Side-chain recognition between a minibinder and a zinc-ribbon protein

The surface covered by the binder combined short β-strands with neighboring loops, presenting an open backbone edge, aromatic and aliphatic patches, and several arginines. It belonged to a transposase zinc-ribbon domain-containing protein from Rhodospirillaceae.

Target sequence, possibly a single domain: MQMDGSSMIFPSSEALPQSPLPARPKEPHSPERELEQLRWARSRPVCPHCGFRHAYRLEGSQRVRFKCARCRKQYSARRGTVMERSNVPTAGWLTALRLFISAPGAGLPARIERATGVSYKTAWSMVQRMRAAPEDPLILGLRQTTPPPG

Starting minibinder, 73 residues: PIILQLDSPNLIATIEDGRLEISDNGDRILVIEPDGIVRFKRRPEGLTESDARRIAEAMGEPDLFIFLMRIIQ

At the start, the binder's fifth strand paired with the target through backbone hydrogen bonds from Gly36 and Val38 to target Ala55. Its fourth strand lay against target Leu21 and Arg24, and its second helix covered target Phe52, His54 and Ala69.

All structures and changes in binding were computed from modelled interfaces, not measured. Each variant was made by editing the best binder so far, called the parent, and was compared with it.

1. Val38Tyr enlarged a fifth-strand side chain that rested on target Ala55 and Tyr56. The calculation disfavored it. No reliable pose emerged, suggesting that the ring was too bulky to sit where the two backbones paired.

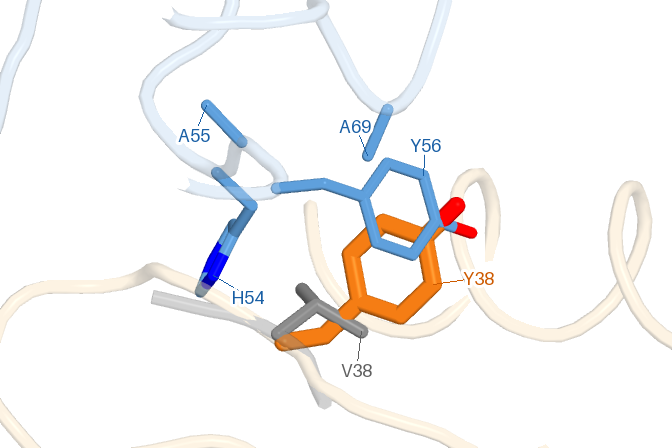
Val38Tyr near target His54, Ala55 and Tyr56, with the old side chain gray, the new one orange and target residues blue. Each close-up shows one of several predicted models, with close polar atoms joined by dashes; some don't hold up in repeat predictions, and the text doesn't count them.

2. Leu64Val shortened a second-helix residue that lay against target His54. The predicted effect was positive, and this variant became the parent. Val64 only grazed His54, and the binder shifted, bringing its Ile66 onto target Phe52. Hydrogen bonds from binder Lys41 to target Ser19 and from binder Glu61 to target His54 were lost. Better seating of the helix may have outweighed them.

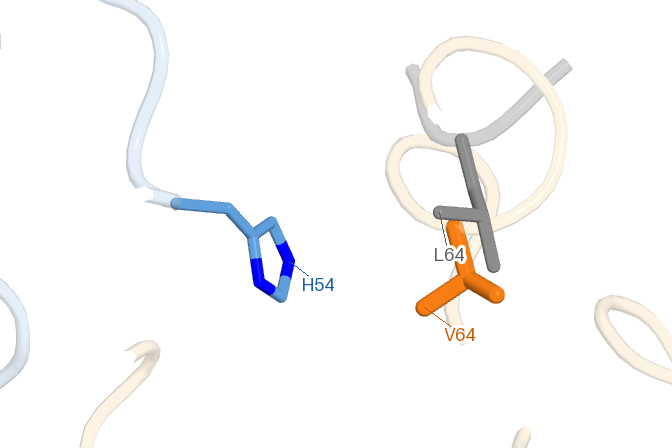
Leu64Val beside target His54.

3. Asp63Tyr replaced a small helical acid in contact with target Phe52. The variant was far inferior by the score and had no dependable binding geometry. A neighboring phenylalanine did not guarantee room for another ring, and losing a negative charge near a basic surface may also have mattered.

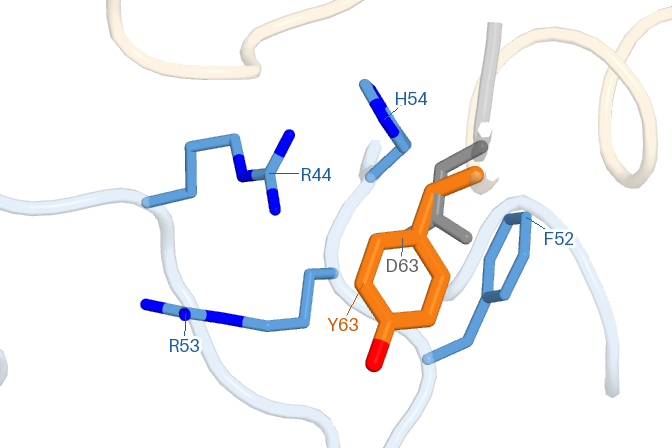
Asp63Tyr with target Arg44, Phe52, Arg53 and His54.

4. Glu33Arg reversed the charge of a fourth-strand residue lying against target Arg24, its salt-bridge partner in the starting design. The edit was expected to hurt greatly. The binder could not be placed with confidence, plausibly because the two arginines repelled each other.

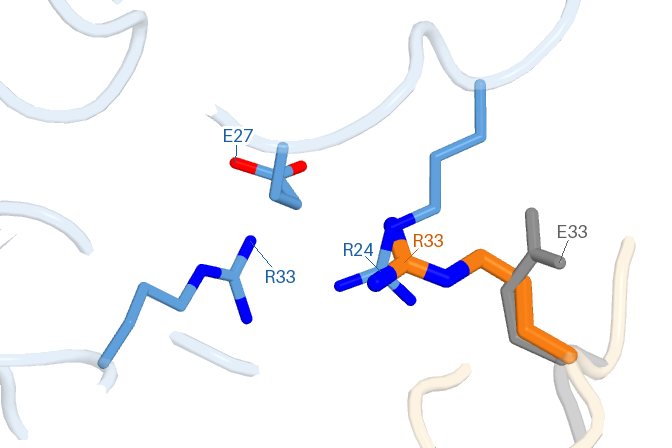
Glu33Arg near target Arg24, Glu27 and Arg33.

5. Glu33Lys put an amine in place of the same carboxylate beside target Arg24. The calculation strongly disfavored it, and the pose was again unresolved. The shared response to two differently shaped cations pointed to charge as the cause.

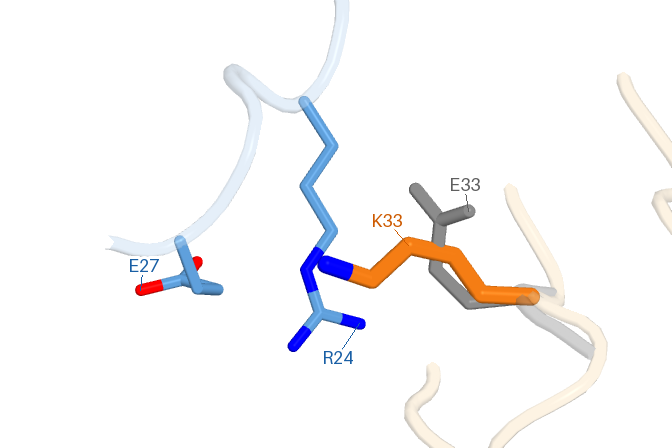
Glu33Lys near target Arg24 and Glu27.

6. Val31Trp+Ile37Met changed two β-branched strand residues, the first touching target Leu21 and the second target Arg57 and Phe66. The predicted effect was strongly negative, with no trustworthy pose. Tryptophan may have crowded the interface, or flexible methionine may have fitted less well than isoleucine, but the two effects could not be separated.

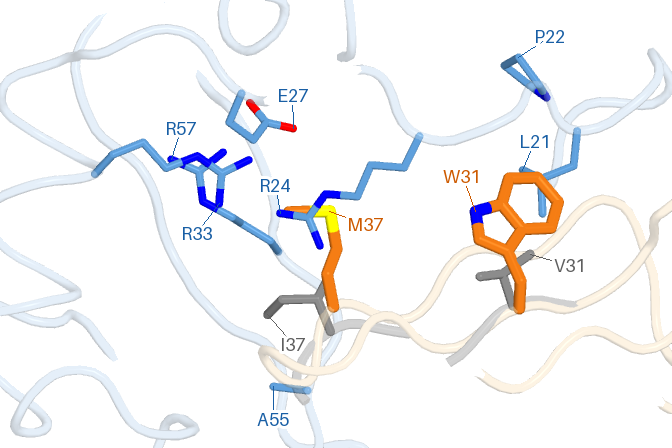
Val31Trp+Ile37Met with target Leu21, Arg24, Ala55 and Arg57.

7. Arg28Met+Arg42Tyr removed two positive charges from the binder. Arg28 had leaned on target Leu21, whereas Arg42 had no persistent partner. By the score, the variant was level with the parent, which was kept. Met28 still met Leu21 and Tyr42 stayed free, so the contact at position 28 probably needed only an aliphatic stretch of side chain.

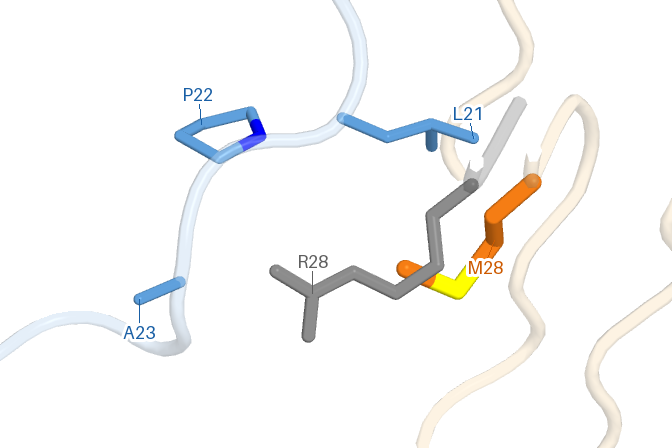
Arg28Met beside target Leu21, Pro22 and Ala23.

8. Phe40Ile+Glu61Tyr exchanged a ring that covered target Leu16 and Tyr56, and an acid that formed a salt bridge with target Arg44. The pair was expected to hurt severely. No credible complex was obtained, and the loss of aromatic packing, the ion pair or both could have been responsible.

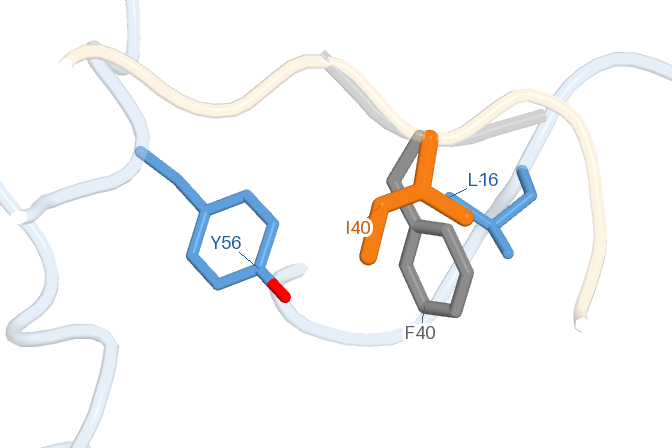
Phe40Ile with target Leu16 and Tyr56.

9. Glu33Tyr+Lys41Tyr replaced the acid against target Arg24 and a loop lysine that skimmed target Gln18, Ser19 and Leu21. The variant was inferior by the score. In a shifted pose, binder Tyr33 lay on target Arg24, Tyr41 met target Leu21, and Gly36 gained a backbone hydrogen bond to target His54. These contacts may not have compensated for the lost negative charge, although neither edit was tested alone.

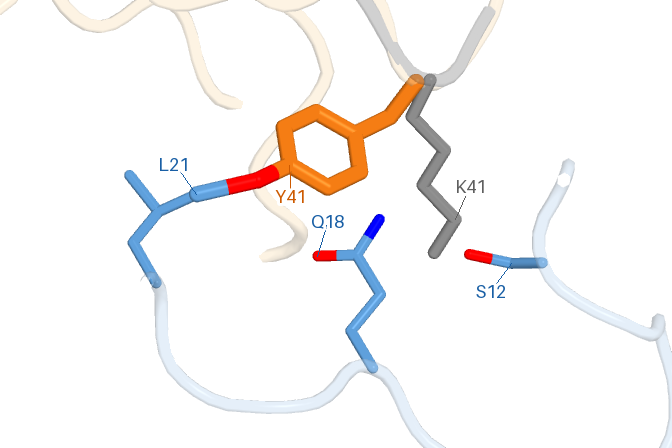
Lys41Tyr near target Ser12, Gln18 and Leu21.

10. Ile37Glu introduced an acid where isoleucine had nestled against target Arg57 and Phe66. It was heavily disfavored by the calculation and gave no settled pose. Despite the nearby arginine, this site appeared to need a fitted nonpolar group, and a carboxylate is costly to remove from water.

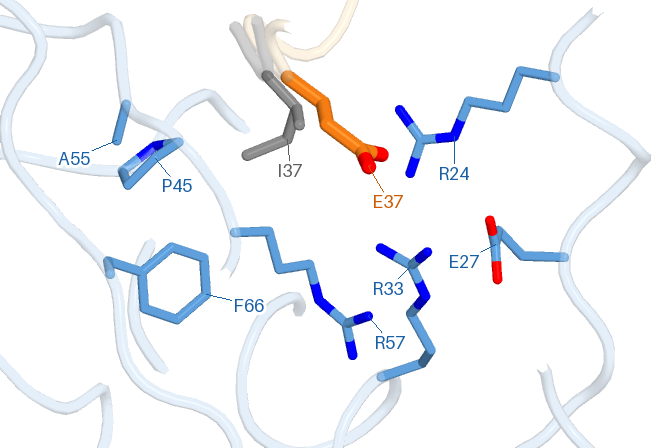
Ile37Glu among target Pro45, Ala55, Arg57 and Phe66.

11. Asp27Ile+Ile37Tyr altered an aspartate with no lasting contact in the parent, together with the isoleucine on target Arg57 and Phe66. The predicted effect was sharply negative, and the binder's placement was uncertain. A poor fit at position 37 would agree with the earlier variants there, though a contribution from Asp27Ile could not be excluded.

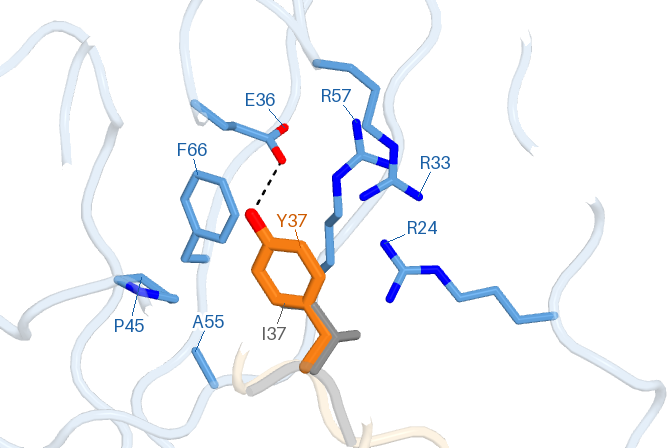
Ile37Tyr among target Pro45, Ala55, Arg57 and Phe66.

12. Leu30Met+Phe67Val changed a strand residue that brushed target Leu21 and a helix residue resting on target Phe52 and Ala69. This variant was far superior by the score and became the parent. Met30 remained marginal, while Val67 kept both partners and added target His54. As the binder shifted, its Pro34 and Arg70 gained backbone hydrogen bonds to target Arg44 and Arg72, respectively. The smaller side chain may have let the helix settle more closely, but the credit belonged to the pair.

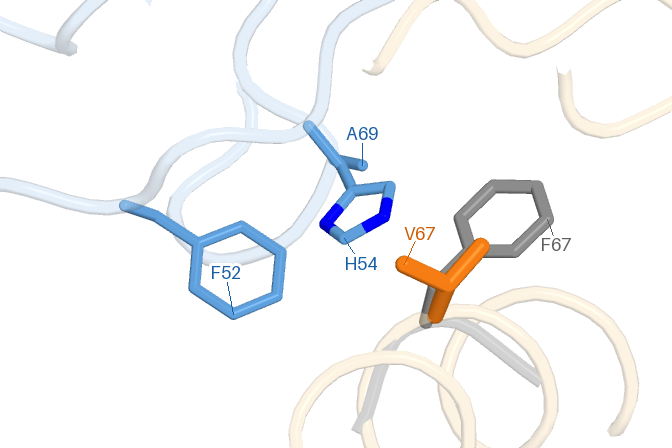
Phe67Val with target Phe52, His54 and Ala69.

13. Ser23Leu made a third-strand position more hydrophobic, at a site with no regular target contact. The predicted effect was neutral, and the edit was not retained. Although the pose moved, leucine also found no partner, which probably explained the indifference.

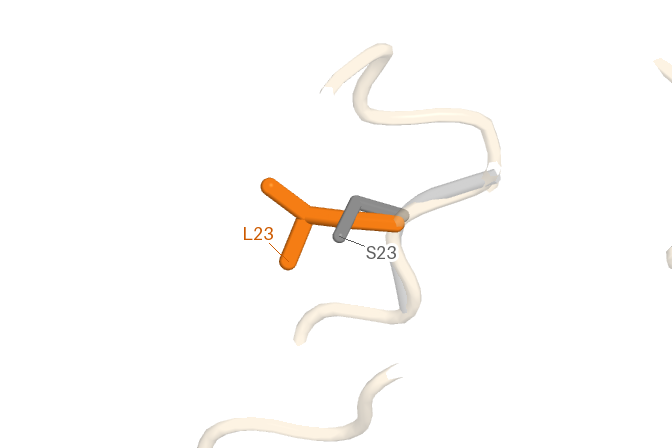
Ser23Leu, with no target residue near enough to be drawn.

14. Pro34Gln+Val38Glu replaced the loop proline that shared a backbone hydrogen bond with target Arg44, and the valine on target Ala55 and Tyr56. The calculation disfavored the combination by a wide margin and found no reliable arrangement. Burying a charge beside the paired strands was one plausible cause, and loosening the proline turn was another.

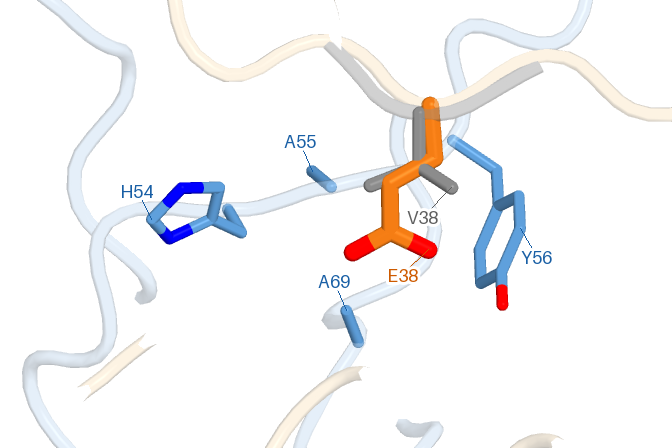
Val38Glu near target His54, Ala55, Tyr56 and Ala69.

15. Ser23Arg+Gly26Arg added positive charges at two positions that had not engaged the target steadily. The calculation showed no clear preference, so the parent stood. In the shifted pose both arginines just reached target Pro17, presumably too lightly to matter.

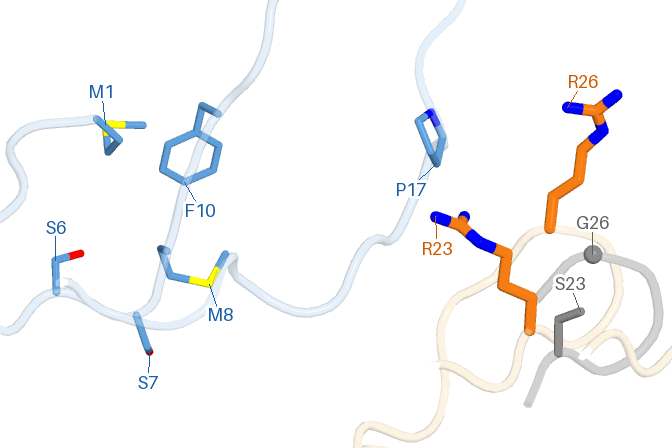
Ser23Arg+Gly26Arg near target Met8, Phe10 and Pro17.

16. Asn25Val+Arg39Lys changed an unengaged loop residue and an arginine that hydrogen-bonded to the backbone of target Pro22 while lying close to target Arg24. It was expected neither to help nor to hurt, and was set aside. The binder moved, with Val25 still free and Lys39 only glancing off target Leu21. Relief of charge repulsion may have offset the lost hydrogen bond.

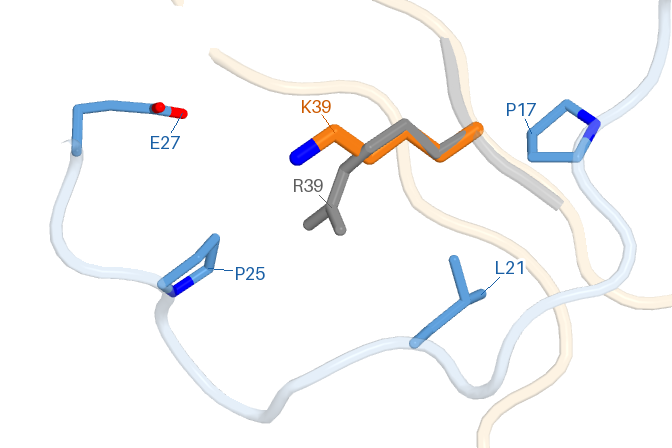
Arg39Lys near target Pro17, Leu21, Pro25 and Glu27.

17. Val38Met put a longer, unbranched side chain at the site on target Ala55 and Tyr56. The predicted effect was negative. Met38 preserved the backbone pairing and the Tyr56 contact but no longer packed against Ala55, and in the altered pose binder Val67 lost target Ala69. As with tyrosine, the likely problem was shape, since a nonpolar side chain alone did not suffice.

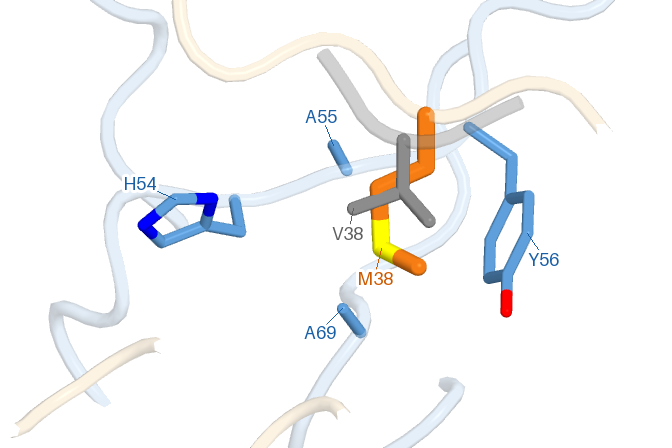
Val38Met with target His54, Ala55, Tyr56 and Ala69.

18. Ile12Val+Arg39Tyr trimmed a second-strand residue with no stable target contact and replaced the arginine beside target Pro22 and Arg24. The variant was about equal by the score and was not carried forward. Val12 remained free, while Tyr39 lay across target Leu21 and Pro22. The repositioned binder also set Val31 on target Pro22 and Ile71 on target Leu16, and its Phe40 backbone hydrogen-bonded to that of target Ser19. The contacts did not explain why no gain followed.

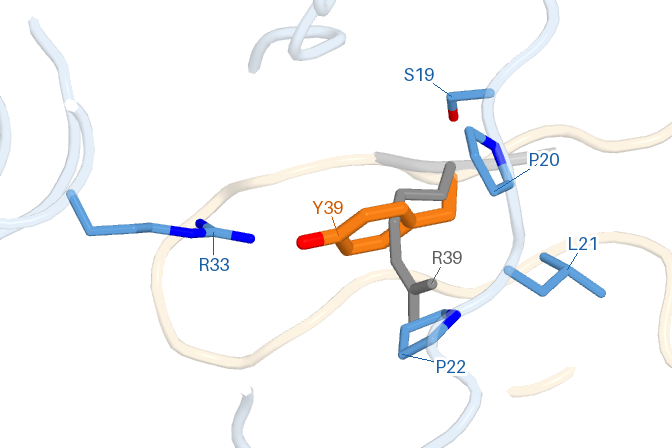
Arg39Tyr beside target Ser19, Pro20, Leu21 and Pro22.

19. Pro9Ile+Asp27Thr changed a loop residue and a fourth-strand residue, neither in sustained contact with the target. The predicted effect was negligible, and the parent was retained. Both new side chains stayed unengaged despite a shift in pose, consistent with a minor role for these positions.

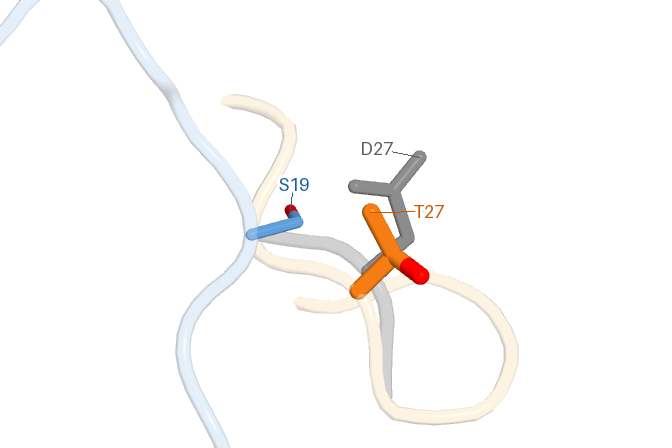
Asp27Thr near target Ser19.

The best design overall was variant 12, which carried Leu30Met+Leu64Val+Phe67Val. It was far superior to the start by the score, and its interface was predicted with confidence.

Final sequence: PIILQLDSPNLIATIEDGRLEISDNGDRIMVIEPDGIVRFKRRPEGLTESDARRIAEAMGEPDVFIVLMRIIQ

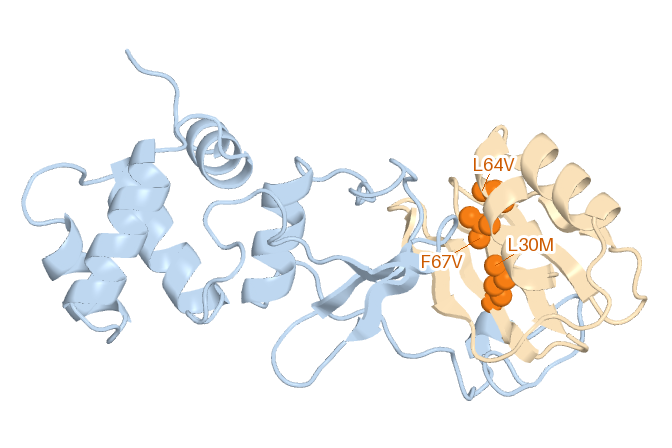
The final complex, with the target pale blue, the binder pale orange and the side chains changed by Leu30Met+Leu64Val+Phe67Val as orange spheres.

The predictions favored a binder that paired its backbone with target Ala55 through Gly36 and Val38 and supported that strand with well-fitted nonpolar side chains. Compact Val38 suited target Ala55 and Tyr56, and branched Ile37 suited target Pro45, Arg57 and Phe66. An acid was preferred at binder position 33, beside target Arg24, which also formed a salt bridge with binder Asp35 in the final model. The best design retained Phe40 on target Tyr56 and Glu61 opposite target Arg44, although these two were tested only together.

On the binder's helix, the calculation favored modest side chains over target Phe52, His54 and Ala69: aspartate at 63, valine at 64 and, in company with Met30, valine at 67. Binder positions 9, 12, 23, 25, 26, 28, 39 and 42 tolerated the edits tried without predicted benefit. The clearest things to avoid were a positive charge at 33, an acid at 37, a longer or bulkier side chain at 38, and a large ring at 63.